Nanobody design against an acidic and hydrophobic helical surface

A surface that mixes glutamates with nonpolar side chains poses a chemical problem: a binder must cover the greasy patches without burying carboxylates that have no partner. The helices of this FCD domain-containing protein from Streptomyces presented such a surface to a nanobody. All structures and binding outcomes here were predicted, and none came from measurement.

Target: MAAADAVRRVRRLAEVDPDAHQERLARALAHSAKISLDAGHDLRTALSAVAEAEELYLILAEESRSNIAAYAPYFQTALDLHADILEPLGRTTEAGALRRLRRTGDPTEVRRMILRGR

Starting nanobody: QVQLQESGGGLVQPGGSLRLSCAASGLISIIWSMGWFRQAPGKEREFVAMIWRGVGRTDYADSVKGRFTISRDNGKNTVYLQMDSLKPEDTAVYYCAARFNPLIPFREGLGENSWGQGTQVTVSS

Predicted structure:
Amino acid sequence: MAAADAVRRVRRLAEVDPDAHQERLARALAHSAKISLDAGHDLRTALSAVAEAEELYLILAEESRSNIAAYAPYFQTALDLHADILEPLGRTTEAGALRRLRRTGDPTEVRRMILRGR
Amino acid sequence: QVQLQESGGGLVQPGGSLRLSCAASGLISIIWSMGWFRQAPGKEREFVAMIWRGVGRTDYADSVKGRFTISRDNGKNTVYLQMDSLKPEDTAVYYCAARFNPLIPFREGLGENSWGQGTQVTVSS
């Protein structure tokens, strides 16, 4: 599939130079997971992909204080996608937990909490 | 809820090695990173090491860099802490932790992590 090929290619680039390519990798993973969800198959692979995308967005947000506002919306969108993938897998309790986190979490609140603890 | 089960602690001589394990169960989809903190008697709990479950990237406290290695199994629900070149200063209760709140970085999230029961590591002659 073209989406899976894009993920493989960008992953190789990110392995050599994460700083240059990890954002592109996160977007490719999220896109690949969305395609799988819409097609209704490979949902466990999609789950792994969206989880990795979430982590890359958190890494990006945490690299500098200015990055929180830039990447928090992408992380929030990934949380919605994650919950949407869990539903057809019958994992509705986990989906609910992600949706609650999405509703109550605010990217700027993460920054305030980090600054308070630092 | 997420449950964490540690194992692998014990008594070892200076310069020795130990390997800690921590298995996660429950709502594992909401865990982005796992790792270890430790607490020596009369001291505050301190960060030791963490790993991103999917990405596999790691971070370490300066005091353990080069001596400790964190890793995960293929299922990504179990993390390991290989502790080499142990010193008396490493004596502590080691707690496995899991980050279930993405709003707070693992190192900063003492109050926001899920915690195991702790396993004692003692380094003495």

Numbering is sequential along each chain and follows no antibody scheme. Mutations always refer to the binder, and each variant was compared with the parent, the best design up to that point.

At the start, the binder's CDR1 placed Ser29 against target Glu94, and Trp32 among target Glu54, Glu55, Leu58, Phe75, Leu79, Leu98 and Leu101. CDR2 lay along target Glu55 and Ile59, while CDR3 reached Glu62, Phe75 and Val110.

1. With L27I/V55A/R57L, predicted affinity fell sharply, and no reliable complex was modelled. In the parent, binder Val55 had covered target Leu56 and Ile59, and binder Arg57 had hydrogen-bonded to target Gln22. Alanine offers less surface and leucine no side-chain donor, so both were plausible liabilities.

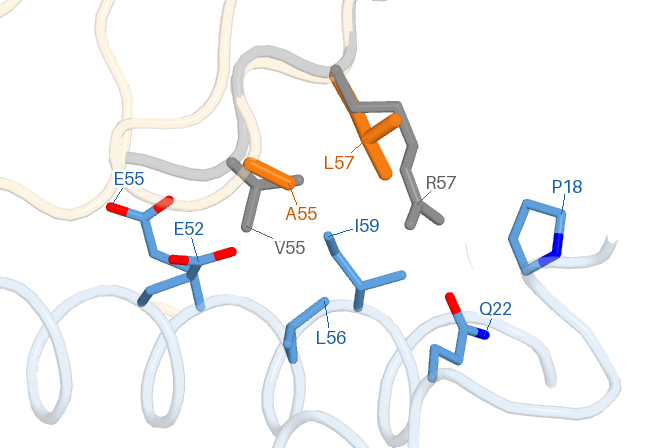
V55A and R57L on the parent's pose near target Gln22, Leu56 and Ile59, with old side chains gray, new ones orange and target residues blue. These views use one predicted model apiece and draw its polar contacts as dashes; the description keeps to bonds found in a majority of the models.

2. R53H/R57H/L103P was predicted to be severely damaging, leaving the binding mode uncertain. Histidine may have been too short to replace binder Arg57 at target Gln22, and proline constrained the backbone where binder Leu103 had met target Val110.

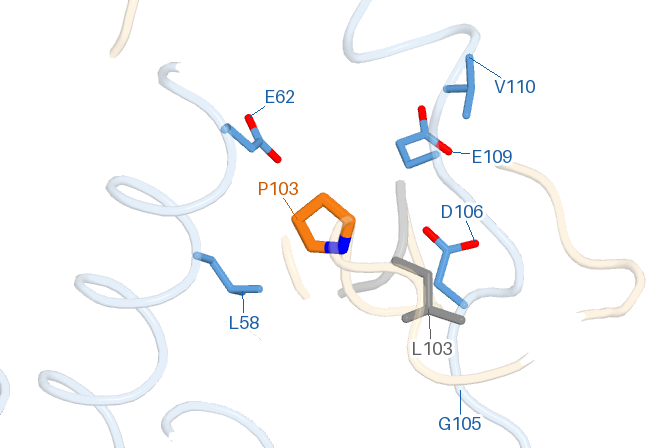
L103P near target Leu58, Glu62 and Val110.

3. For I28D/I30V/R53Y, computed binding went far down, without a dependable pose. Binder Ile30 had rested on target Leu98, and valine is a carbon shorter. The new Asp28 might also have been repelled by target Glu94.

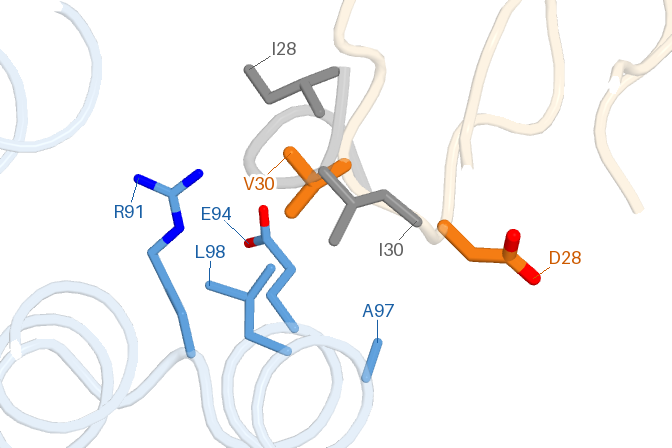
I30V and I28D near target Arg91, Glu94 and Leu98.

4. S29G/R99N/E108Y brought a steep fall in predicted affinity, and its placement was unresolved. It removed the binder's Ser29 hydroxyl, which had bonded to target Glu94, and its Arg99 salt bridge to target Glu62. The three mutations' contributions could not be separated.

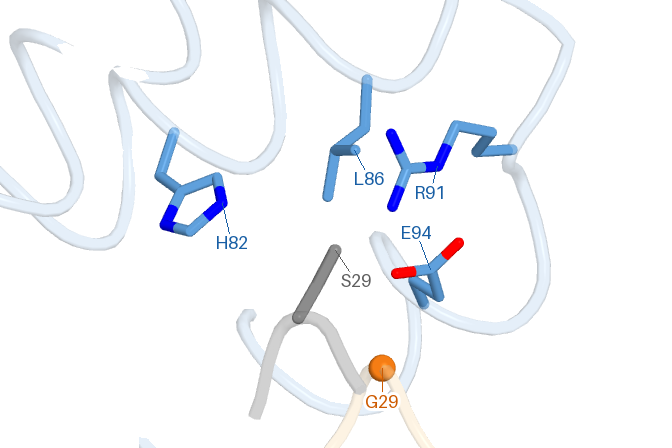
S29G near target Arg91 and Glu94.

5. With G54R/L103F/E112Y, predicted affinity rose, and the variant became the parent. Binder Arg54 kept glycine's backbone hydrogen bond to target Glu55 and added packing against Ala51, Glu52 and Glu55, an acidic stretch that should suit a cation. Binder Phe103 exchanged target Val110 for a broader, largely nonpolar patch including Leu58, Ala61, Ile68, Ala72 and Phe75. Binder Tyr112 made no lasting contact. Either enlarged footprint could have helped, but neither was tested alone.

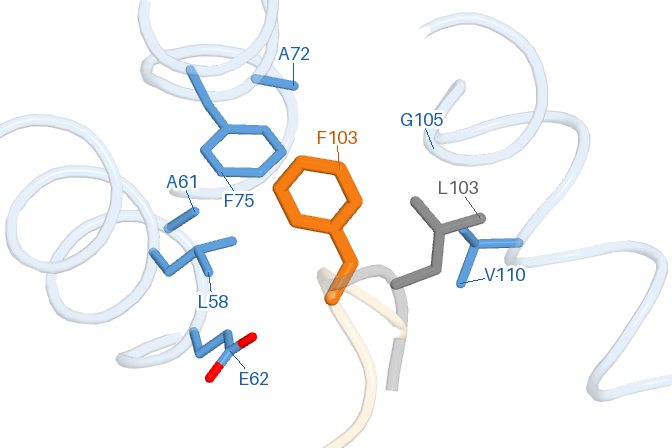
L103F near target Leu58, Ala61, Ala72 and Phe75.

6. W32F/F100L/L110K sent computed binding far down. Binder Phe32 still touched target Phe75, Leu79 and Leu101, but lost the hydrogen bond to Glu54 and the packing on Glu54, Glu55 and Leu58. Tryptophan's larger ring and NH donor probably fitted this mixed pocket better. The other two positions had little or no target contact.

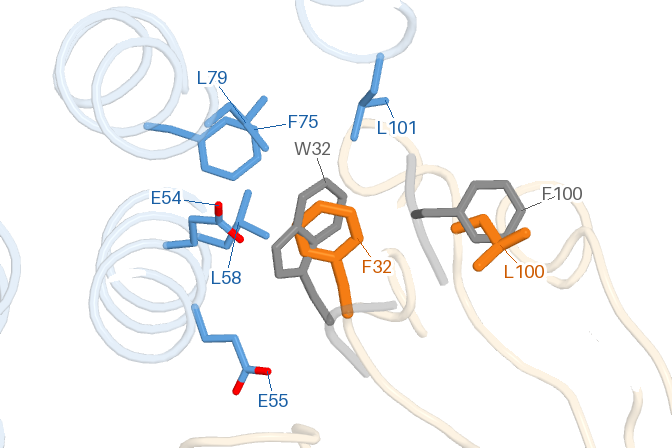
W32F and F100L near target Glu54, Leu58, Phe75 and Leu101.

7. L27P/I30T/P102V was predicted to be highly damaging. Binder residue 27 left target Glu94, and the smaller, polar Thr30 left target Ala97 and Leu98. Binder Trp32 also lost its hydrogen bond. Although binder Val102 added contact with target Leu58, the loosening of CDR1 apparently outweighed it.

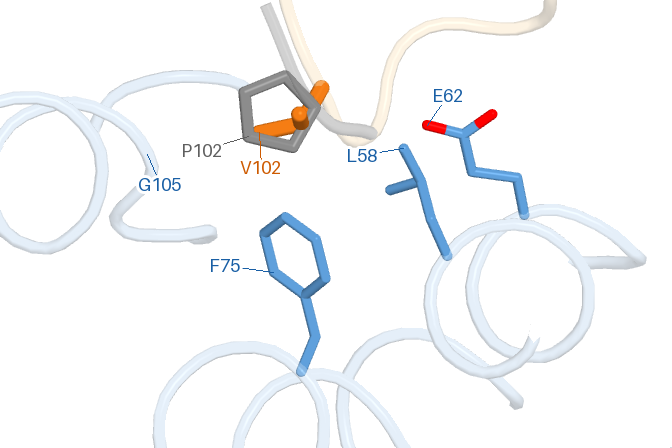
P102V near target Leu58 and Phe75.

8. Predicted affinity for S29K/I31V/L110I fell greatly. Binder Ser29 had hydrogen-bonded to target Arg91 and Glu94, whereas lysine held neither, despite a charge complementary to glutamate. The pose shifted, and binder Leu27, Ile30 and Trp32 lost contacts, suggesting that this spot required a short side chain.

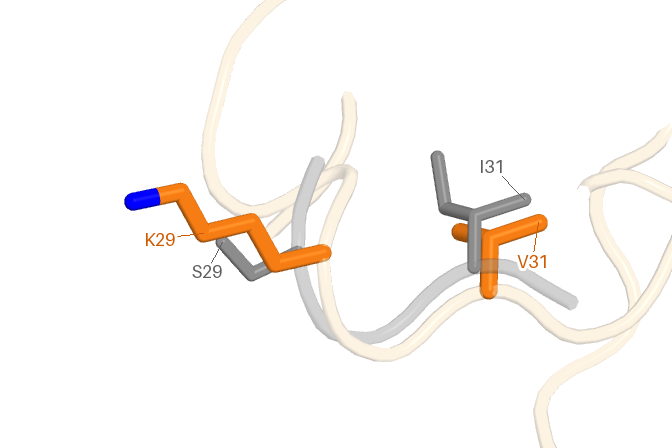
S29K and I31V, with the old binder laid onto the new pose and no target residue near enough to draw.

9. I31V/P102Y/F103V was predicted to be tolerated, with binding about unchanged, and the parent was kept. In a shifted pose, binder Tyr102 retained target Phe75, while binder Val103 traded phenylalanine's broad patch for target Met113. The contacts did not explain why this cost so little, but a ring at 103 was evidently dispensable in this combination.

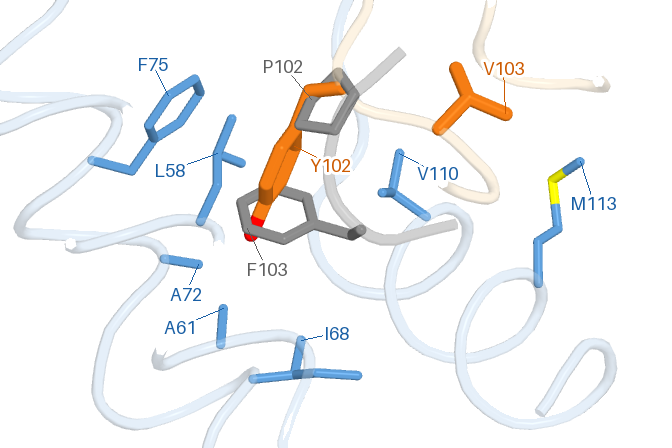
P102Y and F103V near target Leu58, Phe75 and Met113.

10. R53L/V55P/F100P drove computed binding steeply down, and no trustworthy pose emerged. The backbone of binder Val55 had hydrogen-bonded to target Glu55. Proline lacks an amide NH, so it may have broken that bond or distorted the loop.

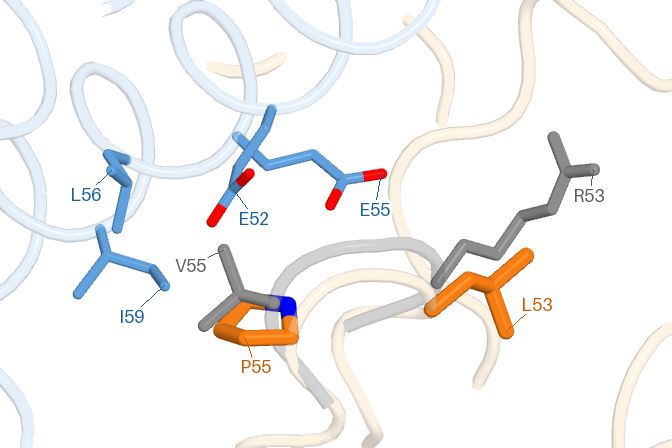
V55P and R53L near target Glu55, Leu56 and Ile59.

11. With L27F/W52T/F100L, predicted affinity fell a long way. Binder Thr52 gained a hydrogen bond to target Glu55 but could not cover Leu58 as tryptophan had. The pose moved, binder Phe27 lost target Glu94, and binder Trp32 lost its bond to target Glu54. One new polar contact seemed poor compensation.

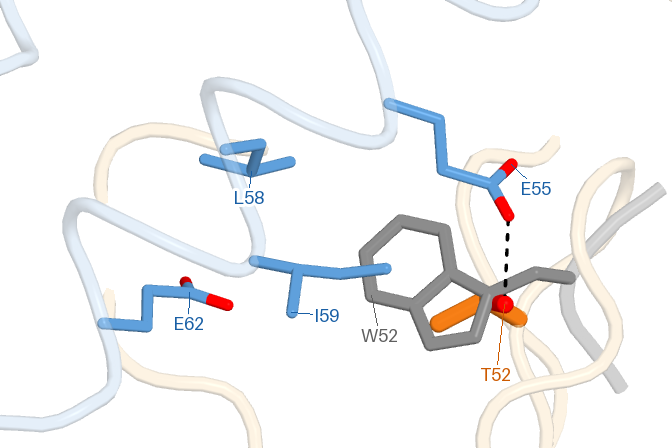
W52T near target Glu55, Leu58 and Ile59.

12. R99N/F100L/E108D was predicted to be advantageous and became the parent. None of the new side chains held the target steadily, and the binder's Arg99 salt bridge to target Glu62 disappeared. The gains lay next door: binder Pro102, Ile104 and Pro105 now packed on target Leu101, Met113 and Glu62, respectively. CDR3 may have settled more favorably. R99N and F100L had both appeared in much poorer variants, a reminder that a combination's result need not apply to each member.

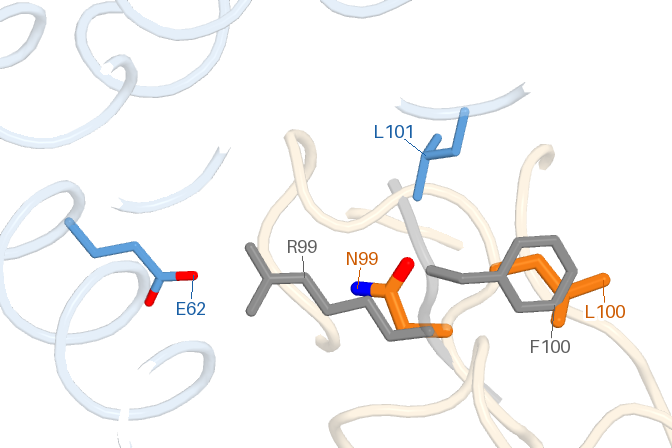
R99N and F100L near target Glu62 and Leu101.

13. For S29A/F103M/D108N, computed binding went down. Binder Ala29 kept the backbone hydrogen bond to target Glu94 but had no hydroxyl for the second one. Binder Phe103 had lain against target Phe75 and Val110 in this parent, and methionine retained only Val110. Either loss could have contributed.

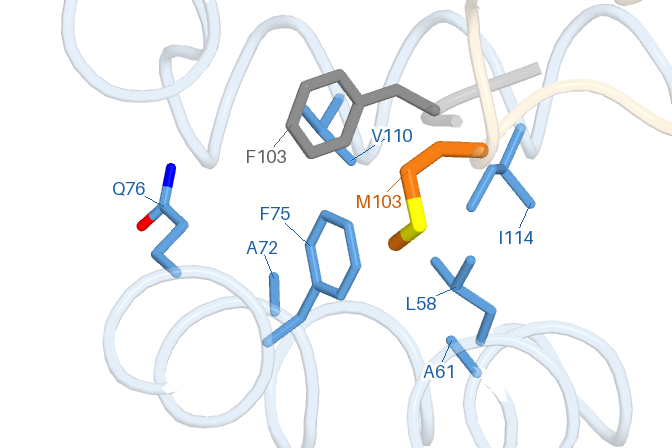
F103M near target Phe75 and Val110.

14. P102A/I104L/R107P lowered predicted affinity substantially. Binder Ala102 kept target Phe75 but lost Leu58 and Leu101. Binder Leu104 swapped target Met113 for Leu58, Glu62, Val110 and Ile114, yet its neighbors Phe103 and Pro105 lost contacts. Moving prolines may have reshaped the loop unfavorably.

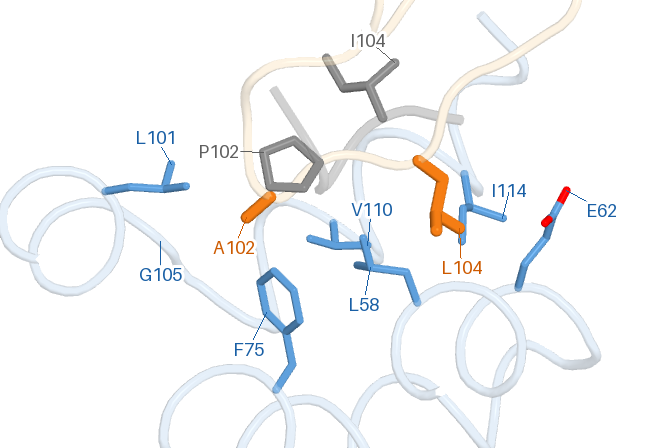
P102A and I104L near target Leu58, Phe75, Leu101 and Val110.

15. S29L/P102R/F103W was predicted to be very damaging. Binder Leu29 made neither hydrogen bond to target Glu94, and binder Arg102 abandoned proline's nonpolar patch, merely grazing target Glu62. Binder Trp103 added target Ala72, but the pose shifted. A charge at 102 probably suited that greasy surface badly.

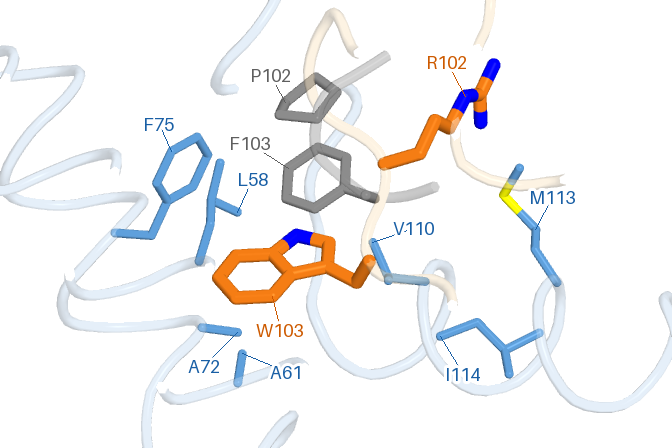
F103W and P102R near target Leu58, Ala72, Phe75 and Val110.

16. With S29D/W52R/R54Y, computed binding went sharply down. Binder Asp29 gained a salt bridge to target Arg91 and a hydrogen bond to His82, but sat near the like-charged Glu94. Binder Arg52 paired with target Glu62 while losing Leu58, and Tyr54 preserved arginine's contacts. The pose shifted and binder Trp32 lost its hydrogen bond, so the new ion pairs apparently did not repay the disruption.

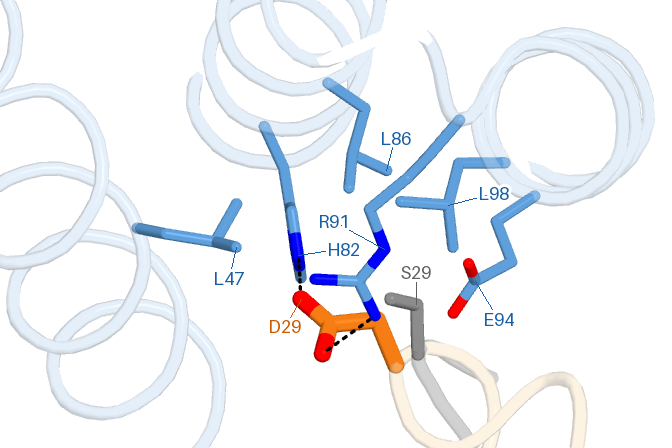
S29D near target His82, Arg91 and Glu94.

17. Predicted affinity fell for W32N/R54Y/R57I. Binder Asn32 retained only target Leu58 from tryptophan's extensive pocket, and binder Ile57 could not hydrogen-bond to target Gln22. Tyr54 again reproduced the binder's earlier contacts, making the other two mutations likelier causes. The contacts did not explain why this fall was milder than that of the W32F variant.

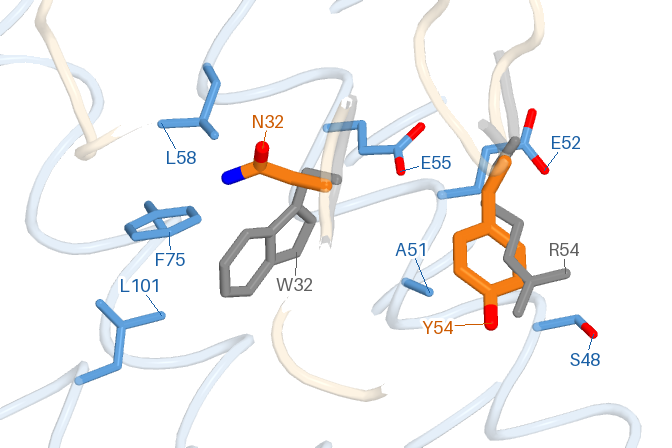
W32N and R54Y near target Ala51, Glu55, Leu58 and Phe75.

18. W32D/R53S/D59S was predicted to be gravely damaging, and no credible complex formed in the model. Aspartate at binder position 32 replaced a large ring with a negative charge where target Glu54, Glu55 and several leucines had surrounded it. Repulsion and lost packing were both likely.

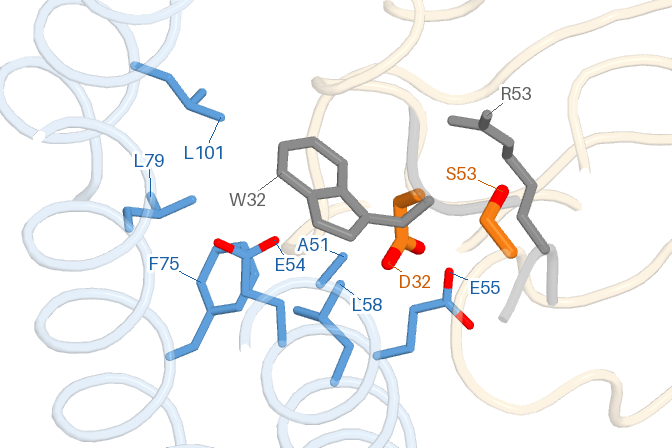
W32D and R53S on the parent's pose near target Glu54, Glu55 and Phe75.

Variant 12 was the best overall, carrying G54R/R99N/F100L/L103F/E108D/E112Y. Its predicted binding was far better than that of the starting nanobody, and its interface was modelled with confidence.

Final nanobody: QVQLQESGGGLVQPGGSLRLSCAASGLISIIWSMGWFRQAPGKEREFVAMIWRRVGRTDYADSVKGRFTISRDNGKNTVYLQMDSLKPEDTAVYYCAANLNPFIPFRDGLGYNSWGQGTQVTVSS

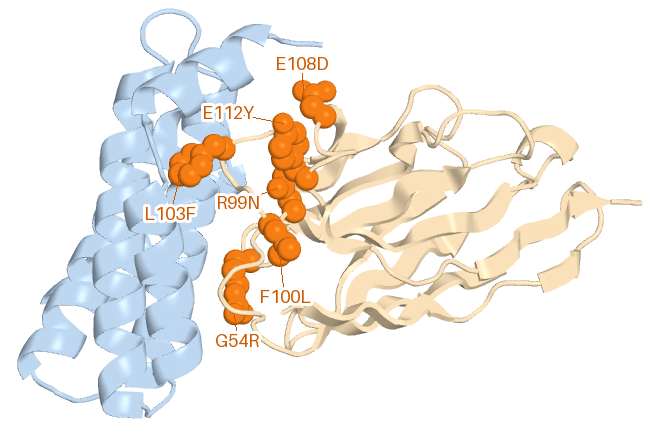
The final complex, with the target pale blue, the binder pale orange and side chains that differ from the start as orange spheres.

Because mutations came in groups, the preferences at individual positions remain inferences. In the binder's CDR1, the predictions favored tryptophan at 32, filling the pocket around target Leu58 and Phe75 while donating to Glu54. They also favored a small hydroxyl at 29 for target Glu94, flanked by aliphatic Leu27 and Ile30. In CDR2, they favored Trp52 and Val55 over target Ile59, an intact backbone for bonding to target Glu55, a large side chain such as arginine at 54, and the long donor Arg57 for target Gln22. In CDR3, they favored uncharged, largely nonpolar residues at 102 to 105 against target Phe75, Leu101, Val110 and Met113, with some freedom at 102 and 103. The changes to avoid were shrinking either tryptophan, putting bulk or charge at 29, introducing proline at 55, and trading nonpolar packing for salt bridges.